Engineer: A tyrosine sits on a strand at this site, amid charged residues and hydrophobic helix side chains. The target is a RelE/StbE family mRNA interferase toxin, and the binder is an antibody Fv.

Target: MKMRYKERYTKLFLKDVKVIKKDKVLLDRLNKKIDQILENPEHYPPKRYELKGKRSAHVGSYVILFEVVGEIVIFYRYRHHDHVYK

Starting binder: VH: QVQLQQSGPRLVRPSQTLSLTCAISGDSIKSSGFKWSWIRQSPSRGLEWLGRTLVSTNFRNDYAVSVKSRITVNPDTSRNQFTLQLNSVTPEDTALYYCARSNRLFRPLFGPFDYWGQGTLVTVSS VL: QSALTQPASVSGSPGQSITISCTGTSSMDEDFDDVSWYQQHPDKAPKVLLYEVSERPSGVSSRFSGSKSGNTASLTISGLQAEDQADYHCSSAGPPFSLVFGGGTKLTVL

Predicted structure:
């Protein structure tokens, strides 16, 4: 049976997203990527070291950091790839 | 301009199913950036969120625990509307029912609700 | 018996400032950072006044402001006007994946 994951957003993720709140094209791409992640979050390889337990996905020039906790996907960051680990 | 127009019967007998429709204009229910909710209001319980739908490639609904066993929220993308079905109603389901929109990515998970329907008073009585 | 407690009523005179409180229990999940406030006139749907404690949507008067301390949020209405007479509702996420509204506060302008 296919797992149905629920989304949860951290305060920092929502703050990151507010930077593009007037960009309808980027918001649409972000929302579609979130749906793709929720369909199969374990498709994305786990990170190591400081980000152990987290996973990442690219959407254009941005990276989404998230974690799978049971039936919940927690979205931590939405950052340009030049800044995602700083 | 976004408008939410409600329709449905105003009298329902106990044990029957309450069904309401919310038609959307000025926006699309297929938009992946918004969630569409039903909220009711009664003198004894005030405002209560009942459930919502998010229409996307991975279709998702959430329901309040108090009604989870009896409720269904159904989007209809071809008519740009969504419905509430509440099964096995009792007089305690008598309330003013609203539909409302919220942004998927704004805090909190459930709000704010920026557009509301006009409300439908549903009486559950023999 | 909402998990969010509001006073049942508040009154004030035109030109005064009034404050309406909304207090959550220790079981609230979001550090109370997600409080929204709605104004509801008789026979009308609620209208959002504030979200995320203090954010004001476009078109809402700067006379409406919000703050919080611990698990109590406050809506302040300055320069009270007759048209402010209405019911006021707060909301916040409950644990987990639930939305809770306060019981509402009736504001009377005398």
């Amino acid at each position: 049976m296919k797992m149905r994951y629920k989304e949860r957003y951290t305060k920092l993720f929502l703050k990151d997203v507010k930077v593009i709140k007037k960009d309808k094209v980027l918001l649409d791409r972000l929302n579609k990527k979130i749906d793709q992640i929720l369909e199969n979050p374990e498709h994305y390889p786990p990170k190591r070291y400081e980000l152990k337990g987290k996973r990442s996905a690219h959407v254009g020039s941005y990276v989404i950091l998230f974690e799978v906790v049971g039936e919940i996907v927690i979205f931590y960051r939405y950052r340009h790839h030049d800044h995602v680990y700083k | 301009q976004v408008q939410l127009q409600q329709s449905g019967p105003r009298l329902v007998r106990p044990s029957q199913t309450l069904s309401l429709t919310c038609a959307i204009s000025g926006d699309s229910i297929k938009s992946s950036g918004f969630k569409w909710s039903w909220i009711r209001q009664s003198p004894s319980r005030g405002l209560e969120w009942l459930g919502r739908t998010l229409v996307s490639t991975n279709f998702r609904n959430d329901y309040a625990v108090s009604v989870k066993s009896r409720i269904t929220v159904n989007p209809d993308t071809s008519r740009n509307q969504f419905t509430l079905q509440l099964n096995s109603v009792t007089p305690e389901d008598t309330a003013l029912y609203y539909c409302a929109r919220s942004n998927r990515l704004f805090r909190p998970l459930f709000g704010p609700f920026d557009y509301w329907g006009q409300g439908t008073l549903v009486t559950v009585s023999s | 018996q909402s998990a969010l407690t509001q006073p049942a009523s508040v009154s004030g005179s035109p030109g005064q400032s009034i404050t309406i409180s909304c207090t959550g229990t220790s079981s609230m999940d979001e550090d109370f950072d997600d409080v929204s406030w709605y104004q509801q006139h008789p026979d009308k749907a609620p209208k959002v006044l504030l979200y995320e404690v203090s954010e004001r949507p476009s078109g809402v008067s700067s006379r409406f402001s919000g703050s919080k301390s611990g698990n109590t949020a406050s809506l302040t209405i300055s320069g009270l006007q007759a048209e402010d007479q209405a019911d006021y509702h707060c909301s916040s996420a409950g644990p987990p994946f639930s939305l809770v509204f306060g019981g509402g506060t009736k504001l009377t302008v005398l």

How do they meet?

Analyst: Every structure and outcome here is computed, with nothing measured. Numbering is sequential along each chain, and binder residues are marked heavy or light. That tyrosine, target Tyr9, lies against heavy Leu105. Heavy Arg60 and Arg104 pair with target Glu7 and Asp35, while light-chain carboxylates meet target Lys11 and Lys18.

Engineer: What about heavy Asn58→Tyr with light Glu30→Tyr and Asp33→Trp?

Analyst: Heavy Asn58 grazes target Glu39, light Glu30 has no stable partner, and light Asp33 salt-bridges target Lys11. The variant ranks lower, so the start stays. In a shifted pose, heavy Tyr58 grazes target Asp35 and Glu39, both light aromatics reach target Leu14, and the tryptophan also meets Lys18. Lost salt bridges to target Lys11, Lys6 and Glu7 may outweigh the new packing, though no substitution is isolated.

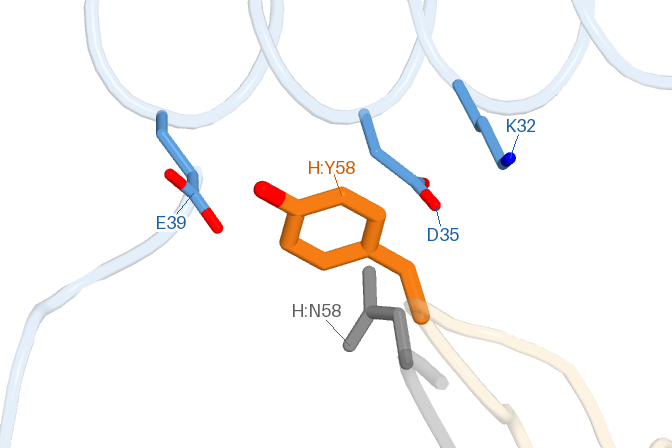
Heavy Asn58→Tyr with target Lys32, Asp35 and Glu39, the old side chain gray, the new orange and the target's residues blue. Dashes in these pictures mark polar contacts in a single prediction; some don't hold up in repeat predictions, and the text doesn't count them.

Engineer: And heavy Pro108→Ser, in CDR-H3, where proline makes no lasting target contact?

Analyst: It ranks higher and becomes the running best. Serine finds no steady partner either, and light Asp33 stops packing against target Lys11. The contacts don't explain the gain; a less constrained loop backbone might.

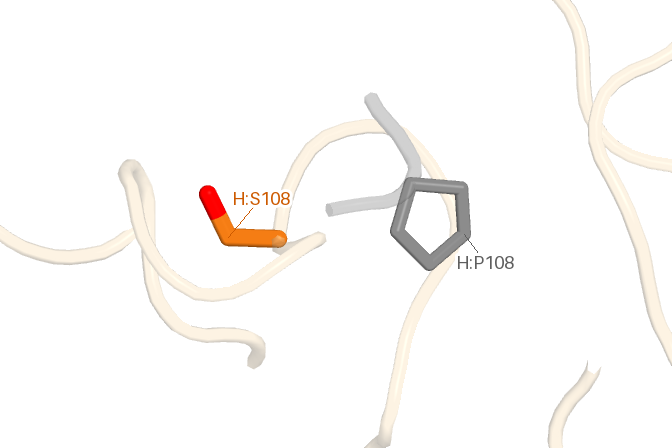
Heavy Pro108→Ser, with no target residue near enough to draw.

Engineer: Light Asp33 in CDR-L1 still salt-bridges target Lys11. What does Asp33→Arg do?

Analyst: The variant ranks lower, so aspartate stays. Arginine holds nothing on the target, and the likely cost is losing a negative partner for the lysine.

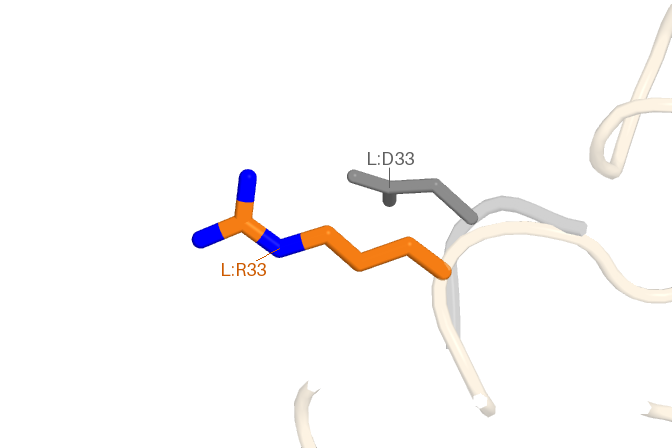
Light Asp33→Arg, with no target residue in drawing range.

Engineer: Heavy Phe106 in CDR-H3 rests against target Val17. How does Phe106→Leu fare?

Analyst: It ranks about level and isn't kept. Leucine leans on target Lys21 and Leu27, and heavy Ser56 gains a hydrogen bond to target Asp35. One hydrophobic contact seems to be traded for a comparable one.

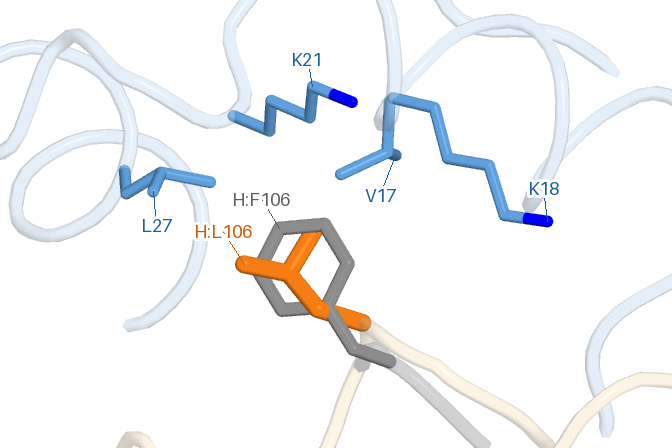
Heavy Phe106→Leu with target Val17, Lys18, Lys21 and Leu27.

Engineer: Its neighbor, heavy Arg107, lies against target Leu14. What about Arg107→Tyr?

Analyst: The ranking hardly moves, and arginine stays. Tyrosine makes no consistent contact, which suggests that this packing contributes little.

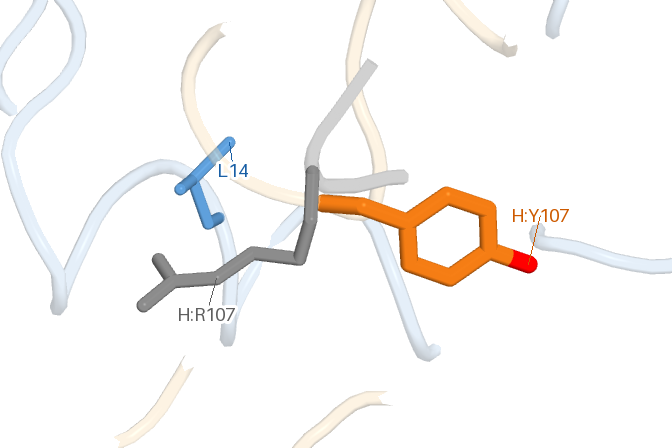
Heavy Arg107→Tyr with target Leu14.

Engineer: Light Asp31 in CDR-L1 packs against target Lys11 and pairs with its charge. And Asp31→Tyr?

Analyst: That ranks lower and is dropped. Tyrosine doesn't engage the target, and heavy Asp62 loses its salt bridge to target Lys6. Again, target Lys11 appears to prefer an acidic partner.

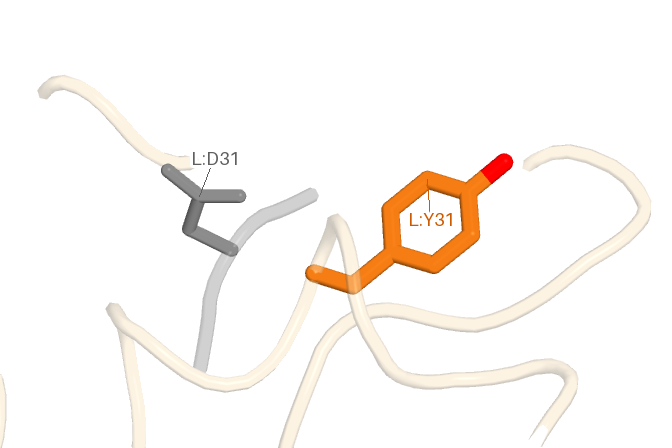
Light Asp31→Tyr, with no target residue close enough to show.

Engineer: What happens with heavy Gly33→Thr and Arg104→Leu, plus light Glu52→Gln?

Analyst: Heavy Gly33 brushes target Asn31. Heavy Arg104, in CDR-H3, bridges target Glu7 and Asp35 and hydrogen-bonds to Asn31's backbone, while light Glu52 pairs with target Lys18. The variant ranks far lower and is discarded. It has no reliable predicted placement, so there are no contacts to read. Losing the charge pairs is a plausible cause, but the blame can't be divided.

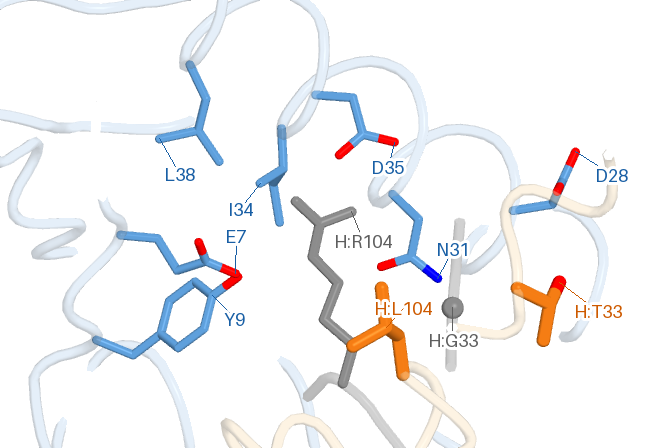
Heavy Arg104→Leu and Gly33→Thr with target residues including Glu7, Asn31 and Asp35.

Engineer: And heavy Arg60→Lys and Arg104→Trp with light Asp33→Gln?

Analyst: Both arginines pair with target Glu7 and Asp35, and the aspartate with target Lys11. This also ranks far lower, leaving the running best unchanged. How it would sit is uncertain. Lysine keeps its position's charge, but tryptophan and glutamine are neutral, so lost charge pairing may again contribute.

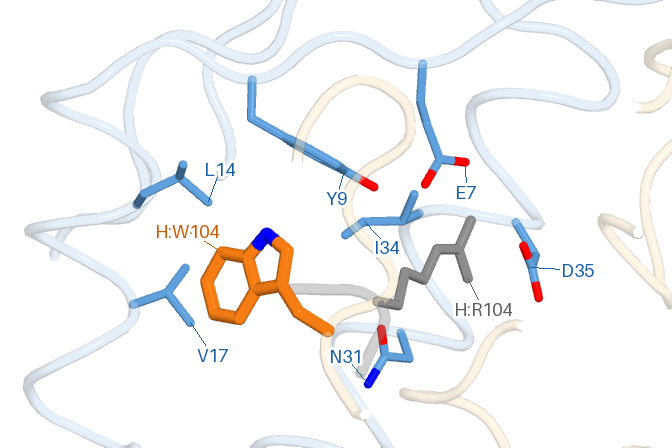
Heavy Arg104→Trp, overlaid on the earlier pose, with target residues including Glu7, Tyr9 and Asp35.

Engineer: Heavy Phe106 still rests on target Val17. What about Phe106→Ser?

Analyst: It ranks far higher and is carried forward. Serine only skims target Tyr9 and Leu14, but CDR-H2 contacts rearrange. Heavy Asn58 replaces heavy Thr57 in hydrogen-bonding to target Glu39, heavy Arg60 gives up target Asp35 and bonds to Tyr5's backbone, and heavy Asn61's backbone bonds to target Arg4. Since leucine makes no difference here, a small or polar side chain may be what lets the loops settle.

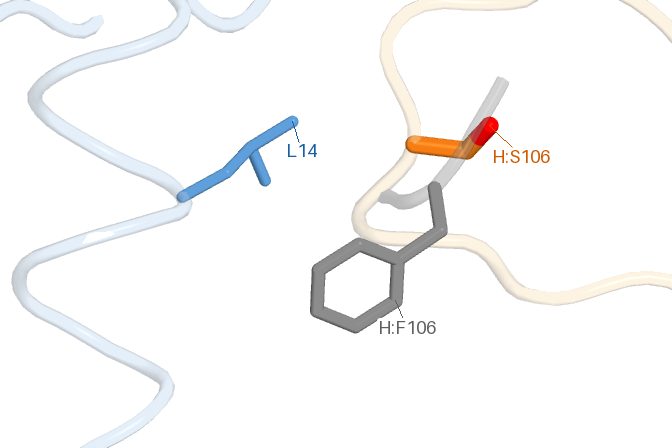
Heavy Phe106→Ser with target Leu14.

Engineer: Heavy Arg104 lies along target Glu7, salt-bridging it and Asp35. What does Arg104→Gln do alone?

Analyst: The variant ranks far lower, so arginine stays. No dependable pose emerges. Glutamine can hydrogen-bond but is shorter and uncharged, so this acidic pair probably needs arginine's charge and reach. That could also account for both combinations that remove it.

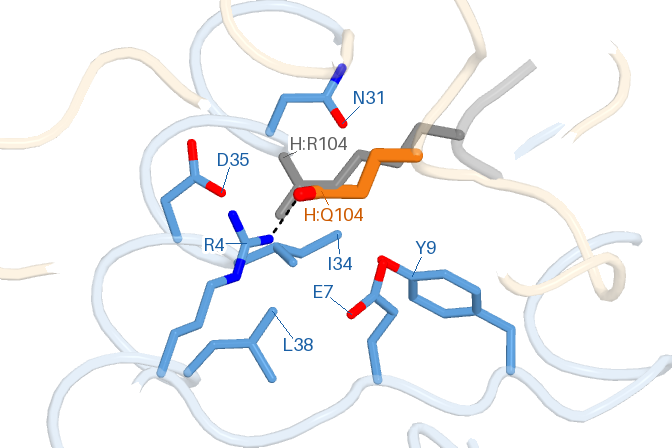
Heavy Arg104→Gln with target residues including Glu7, Tyr9 and Asp35.

Engineer: Heavy Lys35 in CDR-H1 just brushes target Glu7. How about Lys35→Tyr?

Analyst: It ties, roughly, and isn't adopted. Tyrosine also only brushes that glutamate. Heavy Arg104 gains a hydrogen bond to target Tyr9, while polar links to target Arg4 and Tyr5 disappear, so the changes may cancel.

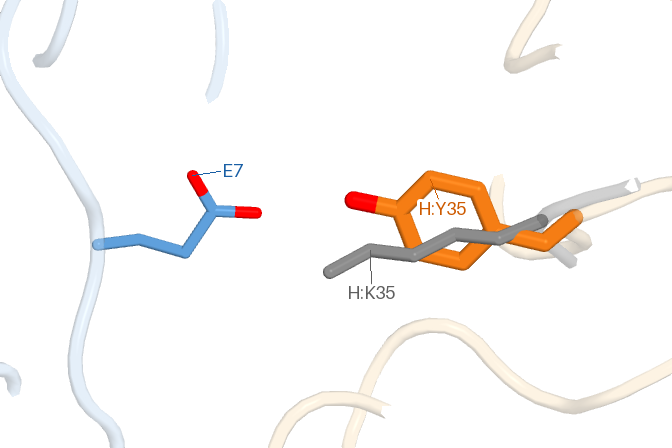
Heavy Lys35→Tyr with target Glu7.

Engineer: And heavy Leu105→Phe, where CDR-H3 meets target Tyr9?

Analyst: Little changes in rank, and leucine stays. The ring keeps target Tyr9 and reaches Phe13, Val17, Leu30, Asn31 and Ile34 on the helices. An aromatic suits that largely hydrophobic patch, so the contacts leave the flat result unexplained.

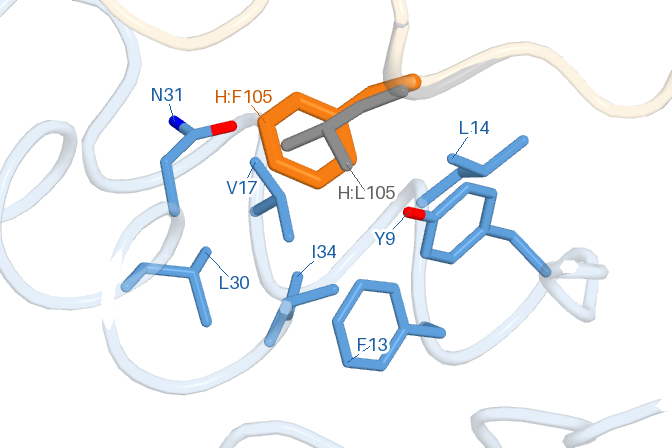
Heavy Leu105→Phe with target residues including Tyr9, Phe13, Val17 and Ile34.

Engineer: Heavy Leu109, in the same loop, leans on target Arg8. What about Leu109→Gly?

Analyst: It ranks alongside the running best without replacing it. Glycine loses that packing, and heavy Arg60 no longer sits near the like charge of target Arg4. The leucine appears dispensable.

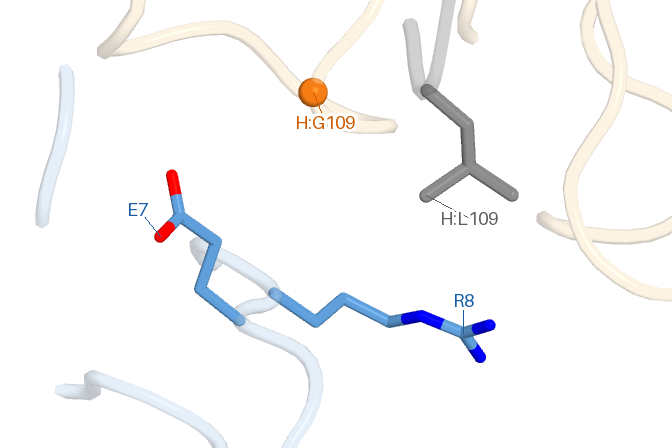
Heavy Leu109→Gly with target Glu7 and Arg8.

Engineer: What if heavy Lys35→Tyr, Leu105→Phe and Leu109→Gly come together? The old residues touch target Glu7, Tyr9 and Arg8, respectively.

Analyst: Together they rank higher, and all are kept. Heavy Tyr35 now packs against and hydrogen-bonds to target Glu7. Heavy Phe105 covers the hydrophobic patch, including target Leu14, and heavy Gly109 skims target Glu7 and Tyr9. Perhaps glycine makes room for the rings to seat. Each substitution is neutral alone, so the gain belongs to the combination.

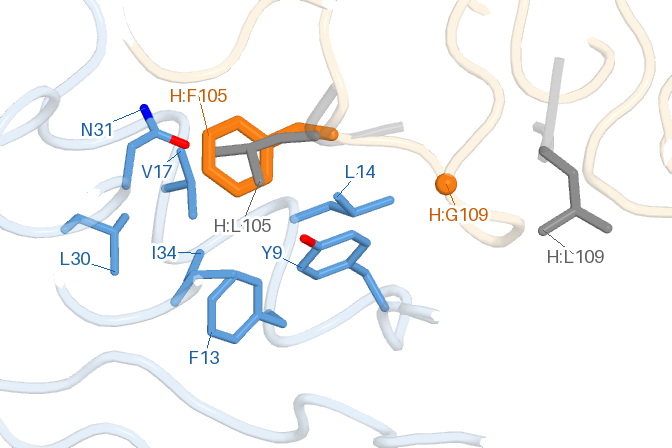
Heavy Leu105→Phe and Leu109→Gly with target residues including Tyr9, Phe13, Leu14 and Ile34.

Engineer: Light Phe97 in CDR-L3 sits against target Lys6 and Ile72. And Phe97→Tyr?

Analyst: The rank is essentially unchanged, so phenylalanine stays. Tyrosine keeps target Lys6 but exchanges Ile72 for Glu7, hydrogen-bonding to its backbone. That looks like an even trade.

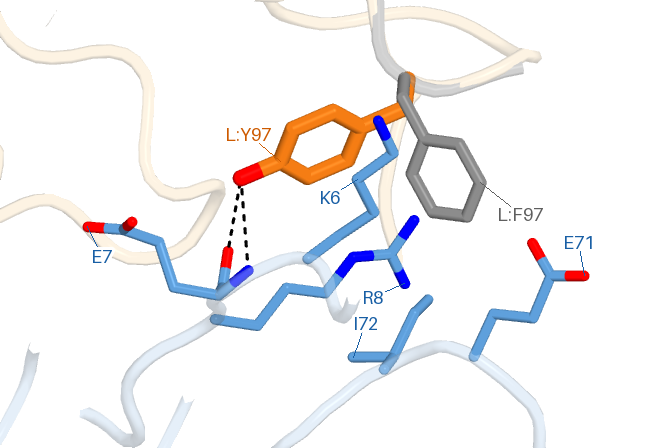
Light Phe97→Tyr with target Lys6, Glu7, Arg8, Glu71 and Ile72.

Engineer: Which design is best overall?

Analyst: The one with heavy Lys35→Tyr, Leu105→Phe, Phe106→Ser, Pro108→Ser and Leu109→Gly. It ranks far higher than the start, with a confidently predicted interface.

Its sequence: VH: QVQLQQSGPRLVRPSQTLSLTCAISGDSIKSSGFYWSWIRQSPSRGLEWLGRTLVSTNFRNDYAVSVKSRITVNPDTSRNQFTLQLNSVTPEDTALYYCARSNRFSRSGFGPFDYWGQGTLVTVSS VL: QSALTQPASVSGSPGQSITISCTGTSSMDEDFDDVSWYQQHPDKAPKVLLYEVSERPSGVSSRFSGSKSGNTASLTISGLQAEDQADYHCSSAGPPFSLVFGGGTKLTVL

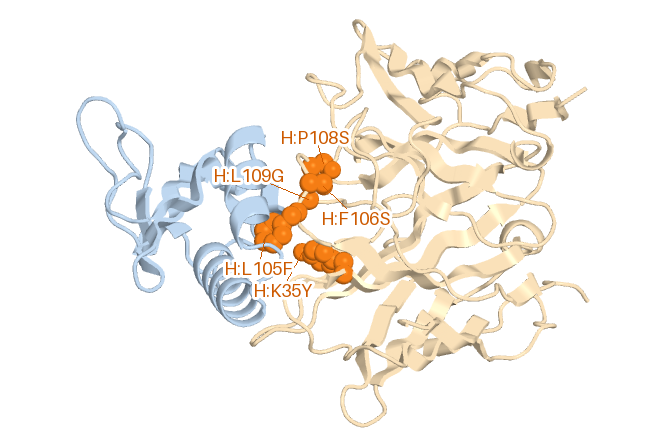
The final complex, target pale blue and binder pale orange, with side chains that differ from the start as orange spheres.

Engineer: So what does this target want from a binder?

Analyst: Most clearly, the predictions favor arginine at heavy 104, pairing with target Glu7 and Asp35. They favor serine at heavy 106 and 108, despite little direct contact. Phenylalanine at heavy 105, on the patch around target Tyr9, helps when combined with tyrosine at heavy 35 and glycine at heavy 109.

Around that core, heavy Asn58, Arg60 and Asp62 supply polar partners for target Glu39, Glu7 and Arg4, and light 97 accepts either aromatic tried. Aspartates at light 31 and 33 outrank their replacements, although the final model retains only light Asp33's packing against target Lys11.

The predictions argue against a neutral residue at heavy 104, a bulky hydrophobe at heavy 106, and replacing those light-chain acids with aromatic or positive side chains. Extra packing alone doesn't reliably raise a design's rank.